# Minibinder variants against a DUF2442 domain-containing protein

Target, a DUF2442 domain-containing protein from Pseudomonadota: MDWDVVKVKPLDGYRLHLKLADGKEGIVDLTPLLSKKGFQELQDRDYFCRVFPFLGALTWPNGQDISPEWVLEHLTPNTEEVPV

Starting minibinder, 94 residues: NNGVISAEELAQITKDFAPPFKEIKSLAMARGDRMTPQEKELYKKMRKAFFALVRLYVAHQEQASDEEVLSRLIAVRELIGVAMAAYREWAAQQ

This is the structural model for those sequences.
């Protein structure tokens, strides 16, 4: 799927740098989700950093996942500028 | 190769499950509480298969024992089978 997450890098706080299948890149901030049921475990930084893309979703080892649709709605485009 | 499943076999199982799972996940997100009872049950079965597949993937990557990997593979095959049977039944009614 064009909106599938293909690459993820944890940043400081509870932010993730993402690359989508269509080449879009950007940052999502998961802080608003951490109080929701099922996501409180992500508050542990070591566990938060164990994120990986699986079936196009952001996925954690205990089965938490965040859909590509949510990601697309909340993605802040990276300040992408060609340096030249 | 741990003698139970190769990375290629795990990737193939994942690749085959992905399209129907993503379809039903998108339907669930679009409809929410407006899903029919059949659609809710289908999504529940799809989620069970997804969780089993994640656990198998993690066990495989972390080089879990052959007994654990085999047990998780059996669960994945059963749960994907149940989910896909429900999917085909639902799709035939659309």

The modelled site on the target included strand residues such as Phe52, Phe54, Thr59, Gly63 and Asp65. Loops supplied Asp4, Leu55, Pro61 and Asn62, and helices added Arg50, Pro68, Glu69, Trp70 and Glu73.

All structures and binding changes were computed predictions, not measurements. Each design was made from, and compared with, the parent sequence, meaning the best design up to that point.

1. Against the starting sequence, V58W likely lost on predicted binding. Neither valine nor tryptophan at this position in the binder's second helix gave a reliable placement on the target, so no contacts could explain the loss. The starting sequence remained the parent.

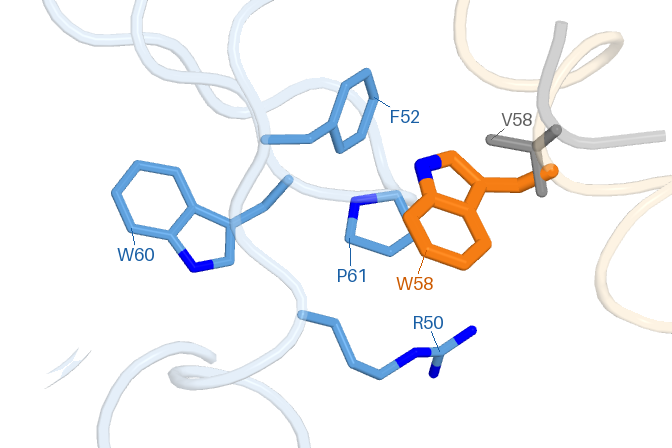
V58W, with the old side chain in gray, the new one in orange, and target Arg50, Phe52, Trp60 and Pro61 in blue. Throughout, dashed lines are the polar contacts of just the one model drawn; a bond that most other predictions lack is treated as absent in the text.

2. Once M29Y was in the sequence, predicted affinity was far higher. The binder now took a defined position, with Tyr29 on its first helix lying against target Glu69 and hydrogen bonding to target Glu73. A rigid aromatic ring plausibly anchored this helical patch better than flexible methionine. The mutation was carried forward.

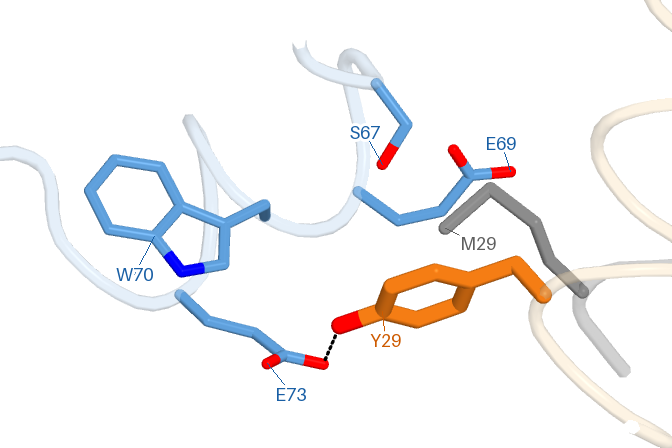
M29Y with target Ser67, Glu69, Trp70 and Glu73.

3. What K22V produced was weaker predicted binding. Lys22, on the binder's first helix, had formed a salt bridge with target Asp4 and rested against target Leu55. Valine only grazed target Met1 and Leu55, and binder Thr14 also lost its contact with that leucine. Lysine's charge and reach both seemed useful, and it was retained.

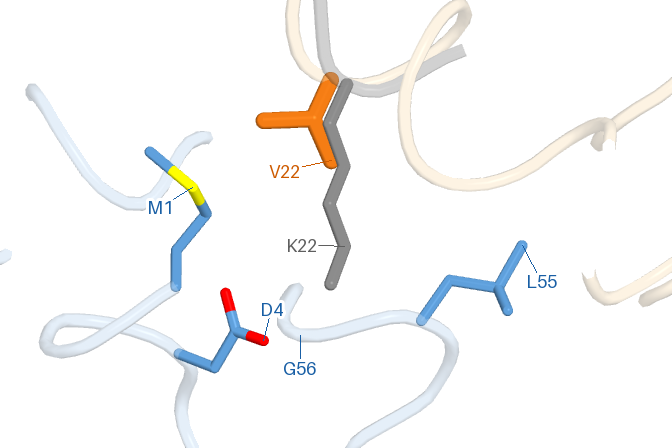
K22V with target Met1, Asp4, Leu55 and Gly56.

4. After K25R, the binder showed a large predicted gain in affinity over the parent sequence. Its first-helix Lys25 had paired with target Asp65 and touched target Ser67. Arginine gave up that salt bridge but kept the serine contact, reached target Pro68 and hydrogen bonded to the backbone of target Leu55. Its broad guanidinium group may have fitted better here, even though binder Phe50 and Val54 lost contact with target Thr59 and Pro61, respectively. The parent sequence became M29Y+K25R.

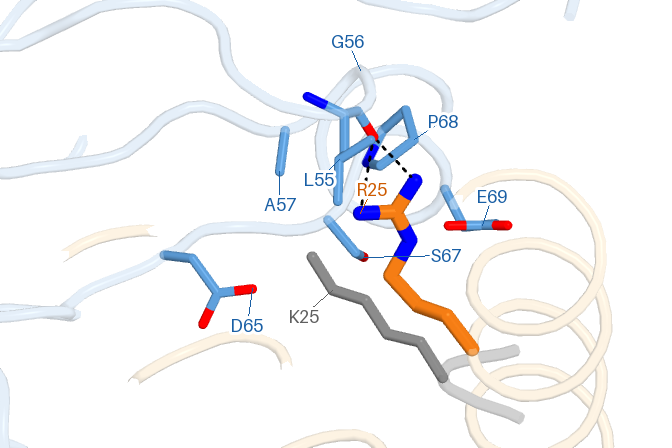
K25R with target Leu55, Asp65, Ser67, Pro68 and Glu69.

5. Against the parent sequence, F51H likely tied on predicted binding. Phe51, on the binder's second helix, had covered target Gly63. Histidine did the same and added hydrogen bonds to that glycine's backbone and to target Asp65. These perhaps only repaid the cost of taking polar groups out of water. Phenylalanine stayed.

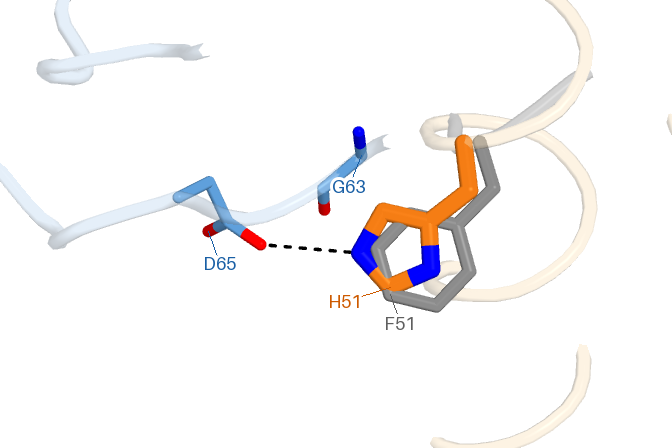
F51H with target Gly63 and Asp65.

6. With R55F in the sequence, predicted affinity was higher. Arg55, on the binder's second helix, had hydrogen bonded to the backbone of target Asn62, whereas phenylalanine lay across target Asn62 and Gly63. Glycine leaves the backbone accessible, which probably suited a flat ring. Binder Ser26 lost a hydrogen bond to target Glu69, but the parent sequence became M29Y+K25R+R55F.

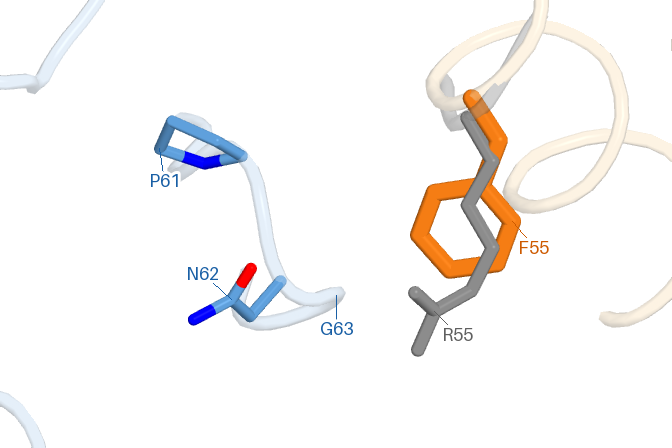
R55F with target Pro61, Asn62 and Gly63.

7. F55N produced weaker predicted binding. The ring's contacts with target Asn62 and Gly63 disappeared, and asparagine only brushed target Pro61, apparently too small to cover the same surface. The bond from binder Ser26 to target Glu69 returned without making up the loss, and the mutation was dropped.

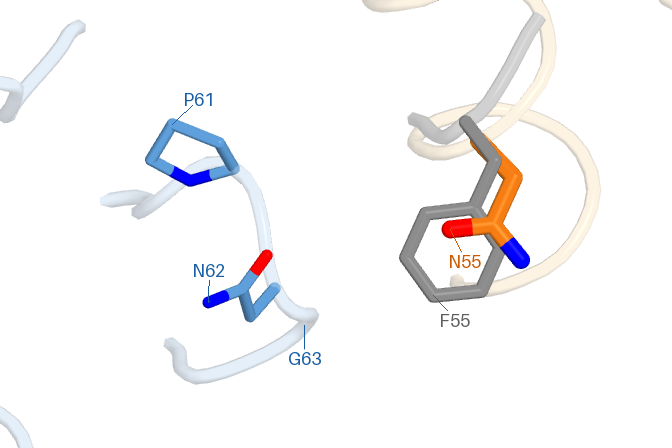
F55N with target Pro61, Asn62 and Gly63.

8. After R47K, the binder showed predicted parity in affinity with the parent sequence. Either residue at this second-helix position formed a salt bridge with target Asp65, suggesting that either positive group would serve. Binder Ser26 again bonded to target Glu69. Arginine stayed.

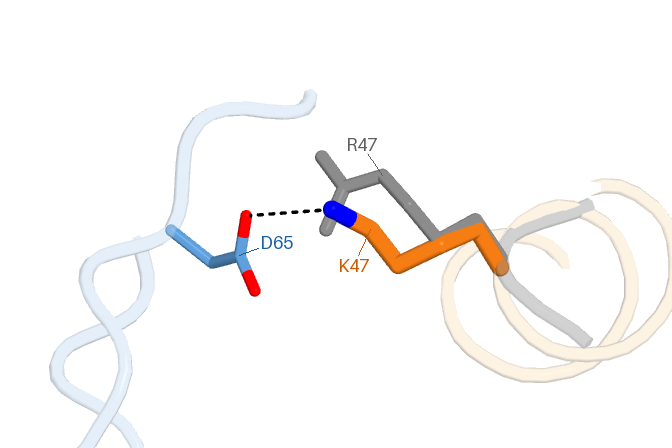
R47K with target Asp65.

9. Against the parent sequence, Y57H was a likely tie in modelled binding. Tyr57, on the binder's second helix, had touched target Phe52 and Phe54, while the smaller histidine reached only the latter. Contact with target Phe52 therefore seemed dispensable from this position. The parent sequence was unchanged.

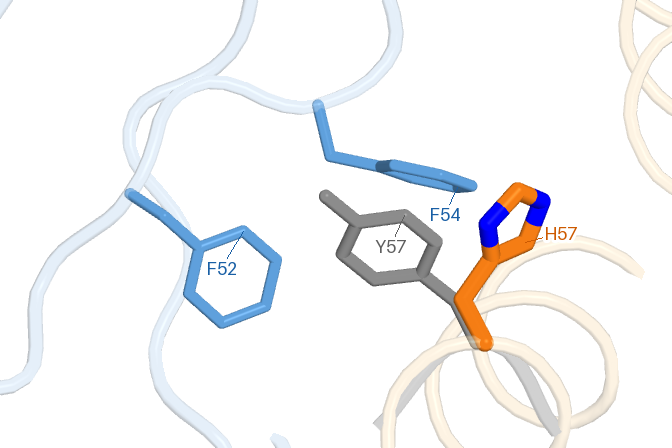
Y57H with target Phe52 and Phe54.

10. Once V54K was in place, predicted affinity was far lower. Val54, on the binder's second helix, had sat against target Phe54 and Thr59. Lysine kept both contacts, added target Phe52 and hydrogen bonded to the backbone of target Trp60. However, binder Phe51 and Phe55 lost contact with target Asp65 and Asn62, respectively. Fitting a long, charged side chain into this aromatic patch probably cost more than the new contacts returned. Valine was retained.

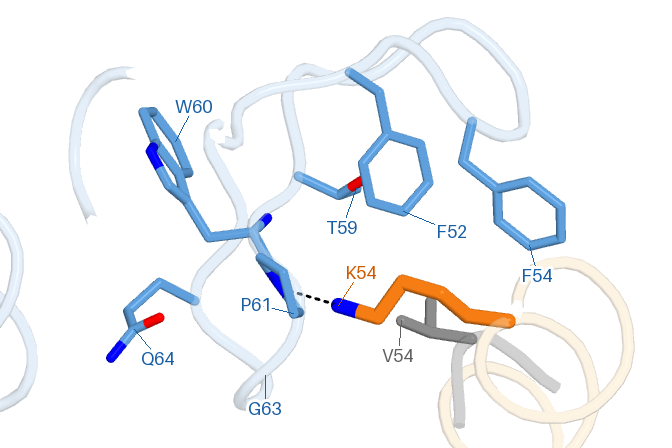
V54K with target Phe52, Phe54, Thr59 and Trp60.

11. What V54S produced was essentially unaltered predicted binding. Serine still met target Phe54, while the contact with target Thr59 passed to binder Phe50, and binder Val58 lost target Pro61. Set beside lysine, this suggested that the position tolerated polarity if the side chain was small and uncharged. The mutation was not carried forward.

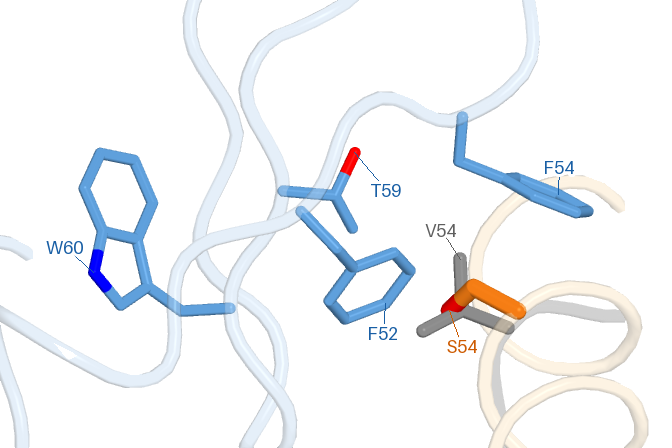
V54S with target Phe52, Phe54, Thr59 and Trp60.

12. After V58F, the binder showed a predicted loss in affinity relative to the parent sequence. Like valine, phenylalanine touched target Phe52 and Pro61, but the surrounding contacts shifted. Binder Phe55 left target Asn62 and Gly63, and binder Tyr57 left target Phe52. New contacts from binder Ser26, Phe50 and Val54 did not compensate. The extra bulk may have disturbed how the second helix sat, and valine stayed.

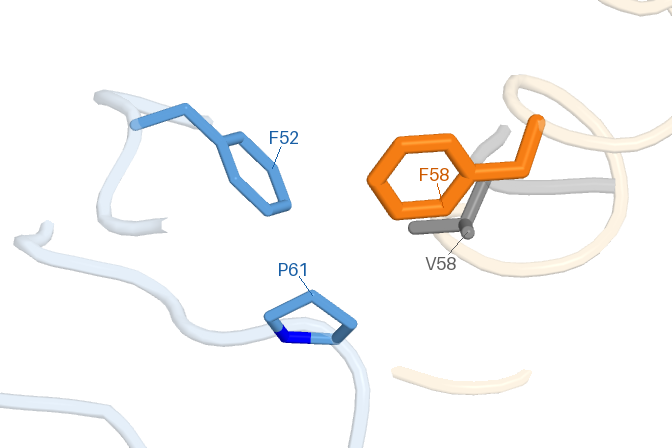
V58F with target Phe52 and Pro61.

13. Against the parent sequence, Y29F likely tied on computed binding. Both rings lay against target Glu69, Trp70 and Glu73, and only tyrosine's hydrogen bond to the last of these was lost. This pointed to the ring, more than the hydroxyl, as the source of the M29Y gain. Tyrosine was kept.

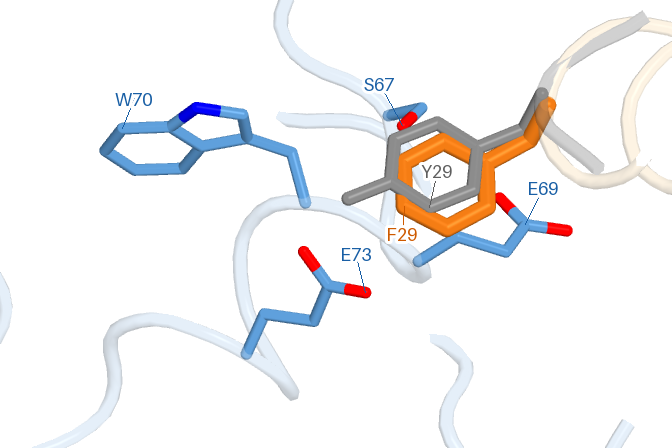
Y29F with target Ser67, Glu69, Trp70 and Glu73.

14. Once F55Y was in the sequence, predicted affinity was about the same. Tyrosine covered target Asn62 and Gly63 as phenylalanine had, and its hydroxyl made no hydrogen bond to the target. Either ring appeared adequate, and the parent sequence stood.

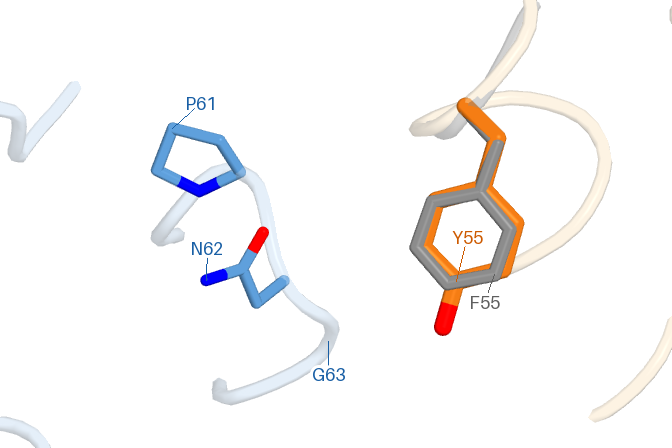
F55Y with target Pro61, Asn62 and Gly63.

15. R25L produced much weaker predicted binding. In this parent sequence, binder Arg25 bonded to the backbone of target Leu55, touched target Pro68 and also formed a salt bridge with target Glu69. Leucine kept only a glancing contact with the proline. Its shorter, nonpolar side chain could make neither polar interaction, which probably explained the drop. Arginine was retained.

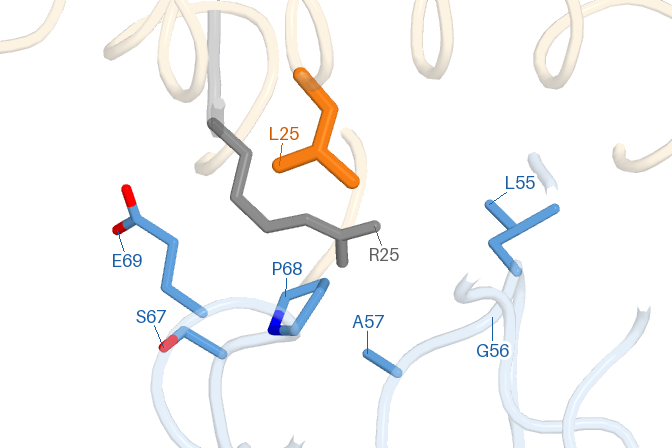
R25L with target Leu55, Ser67, Pro68 and Glu69.

16. After F50D, the binder showed lower predicted affinity than the parent sequence. Its second-helix Phe50 had rested on target Phe54, Leu55 and Asp65. Aspartate lost that packing and put a negative charge near target Asp65, a likely source of repulsion. Binder Phe51 also lost contact with that target residue, while binder Ser26 regained its bond to target Glu69. The mutation was dropped.

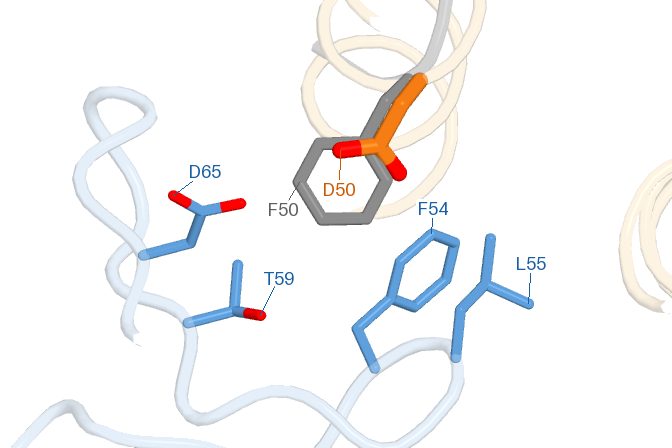
F50D with target Phe54, Leu55, Thr59 and Asp65.

17. Against the parent sequence, F21L likely tied on predicted binding. Both side chains at this first-helix position touched target Leu55, although binder Phe17 lost its own contact with that residue. A nonaromatic hydrophobic side chain seemed sufficient here. Phenylalanine stayed.

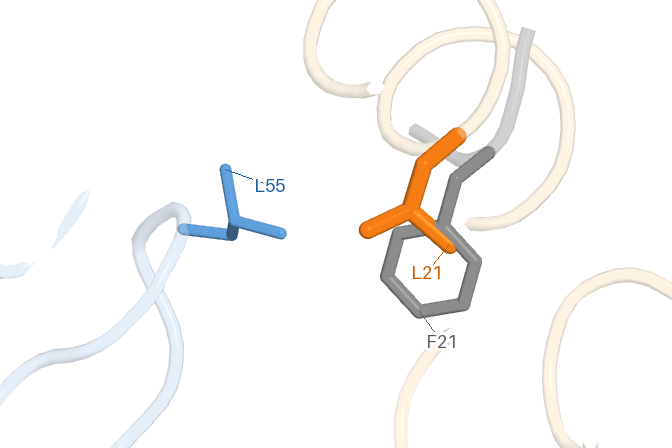
F21L with target Leu55.

18. With F50H in the sequence, predicted affinity was essentially unchanged. Histidine kept contact with target Asp65 but not with target Phe54 or Leu55. As with F50D, binder Phe51 lost target Asp65 and binder Ser26 bonded to target Glu69. The comparison suggested that aspartate's penalty came more from its charge than from lost hydrophobic packing. The parent sequence was retained.

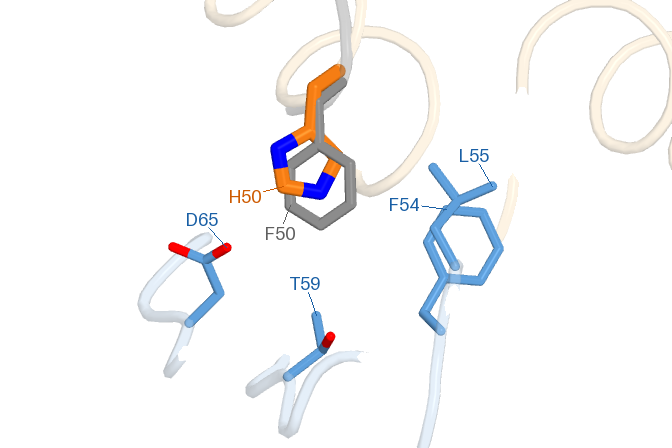
F50H with target Phe54, Leu55, Thr59 and Asp65.

The best overall was design 6, M29Y+K25R+R55F, with a confidently modelled interface and far better predicted binding than the start.

Final sequence: NNGVISAEELAQITKDFAPPFKEIRSLAYARGDRMTPQEKELYKKMRKAFFALVFLYVAHQEQASDEEVLSRLIAVRELIGVAMAAYREWAAQQ

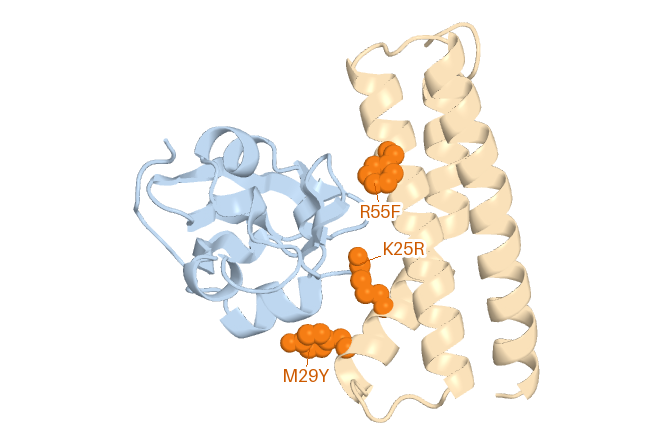
The final complex, with the target in pale blue, the binder in pale orange and the side chains of M29Y+K25R+R55F as orange spheres.

On the binder's first helix, the predictions favored arginine at 25, reaching the target's Leu55 backbone, Pro68 and Glu69, and tyrosine or phenylalanine at 29, against target Glu69, Trp70 and Glu73. They also favored lysine at 22, opposite target Asp4. Phenylalanine or leucine served at 21, among the side chains surrounding target Leu55.

On the binder's second helix, they favored phenylalanine or tyrosine at 55 over target Asn62 and Gly63, a small uncharged residue at 54 against target Phe54, and compact valine at 58 beside target Phe52 and Pro61. Arginine or lysine at 47 paired with target Asp65, and histidine was tolerated singly at binder positions 50, 51 and 57.

The predictions weighed most heavily against lysine at binder position 54 and leucine at 25. They also disfavored valine at 22, aspartate at 50, asparagine at 55 and large aromatics at 58. Overall, matching size and charge to the target's surface appeared to matter more than simply adding hydrogen bonds.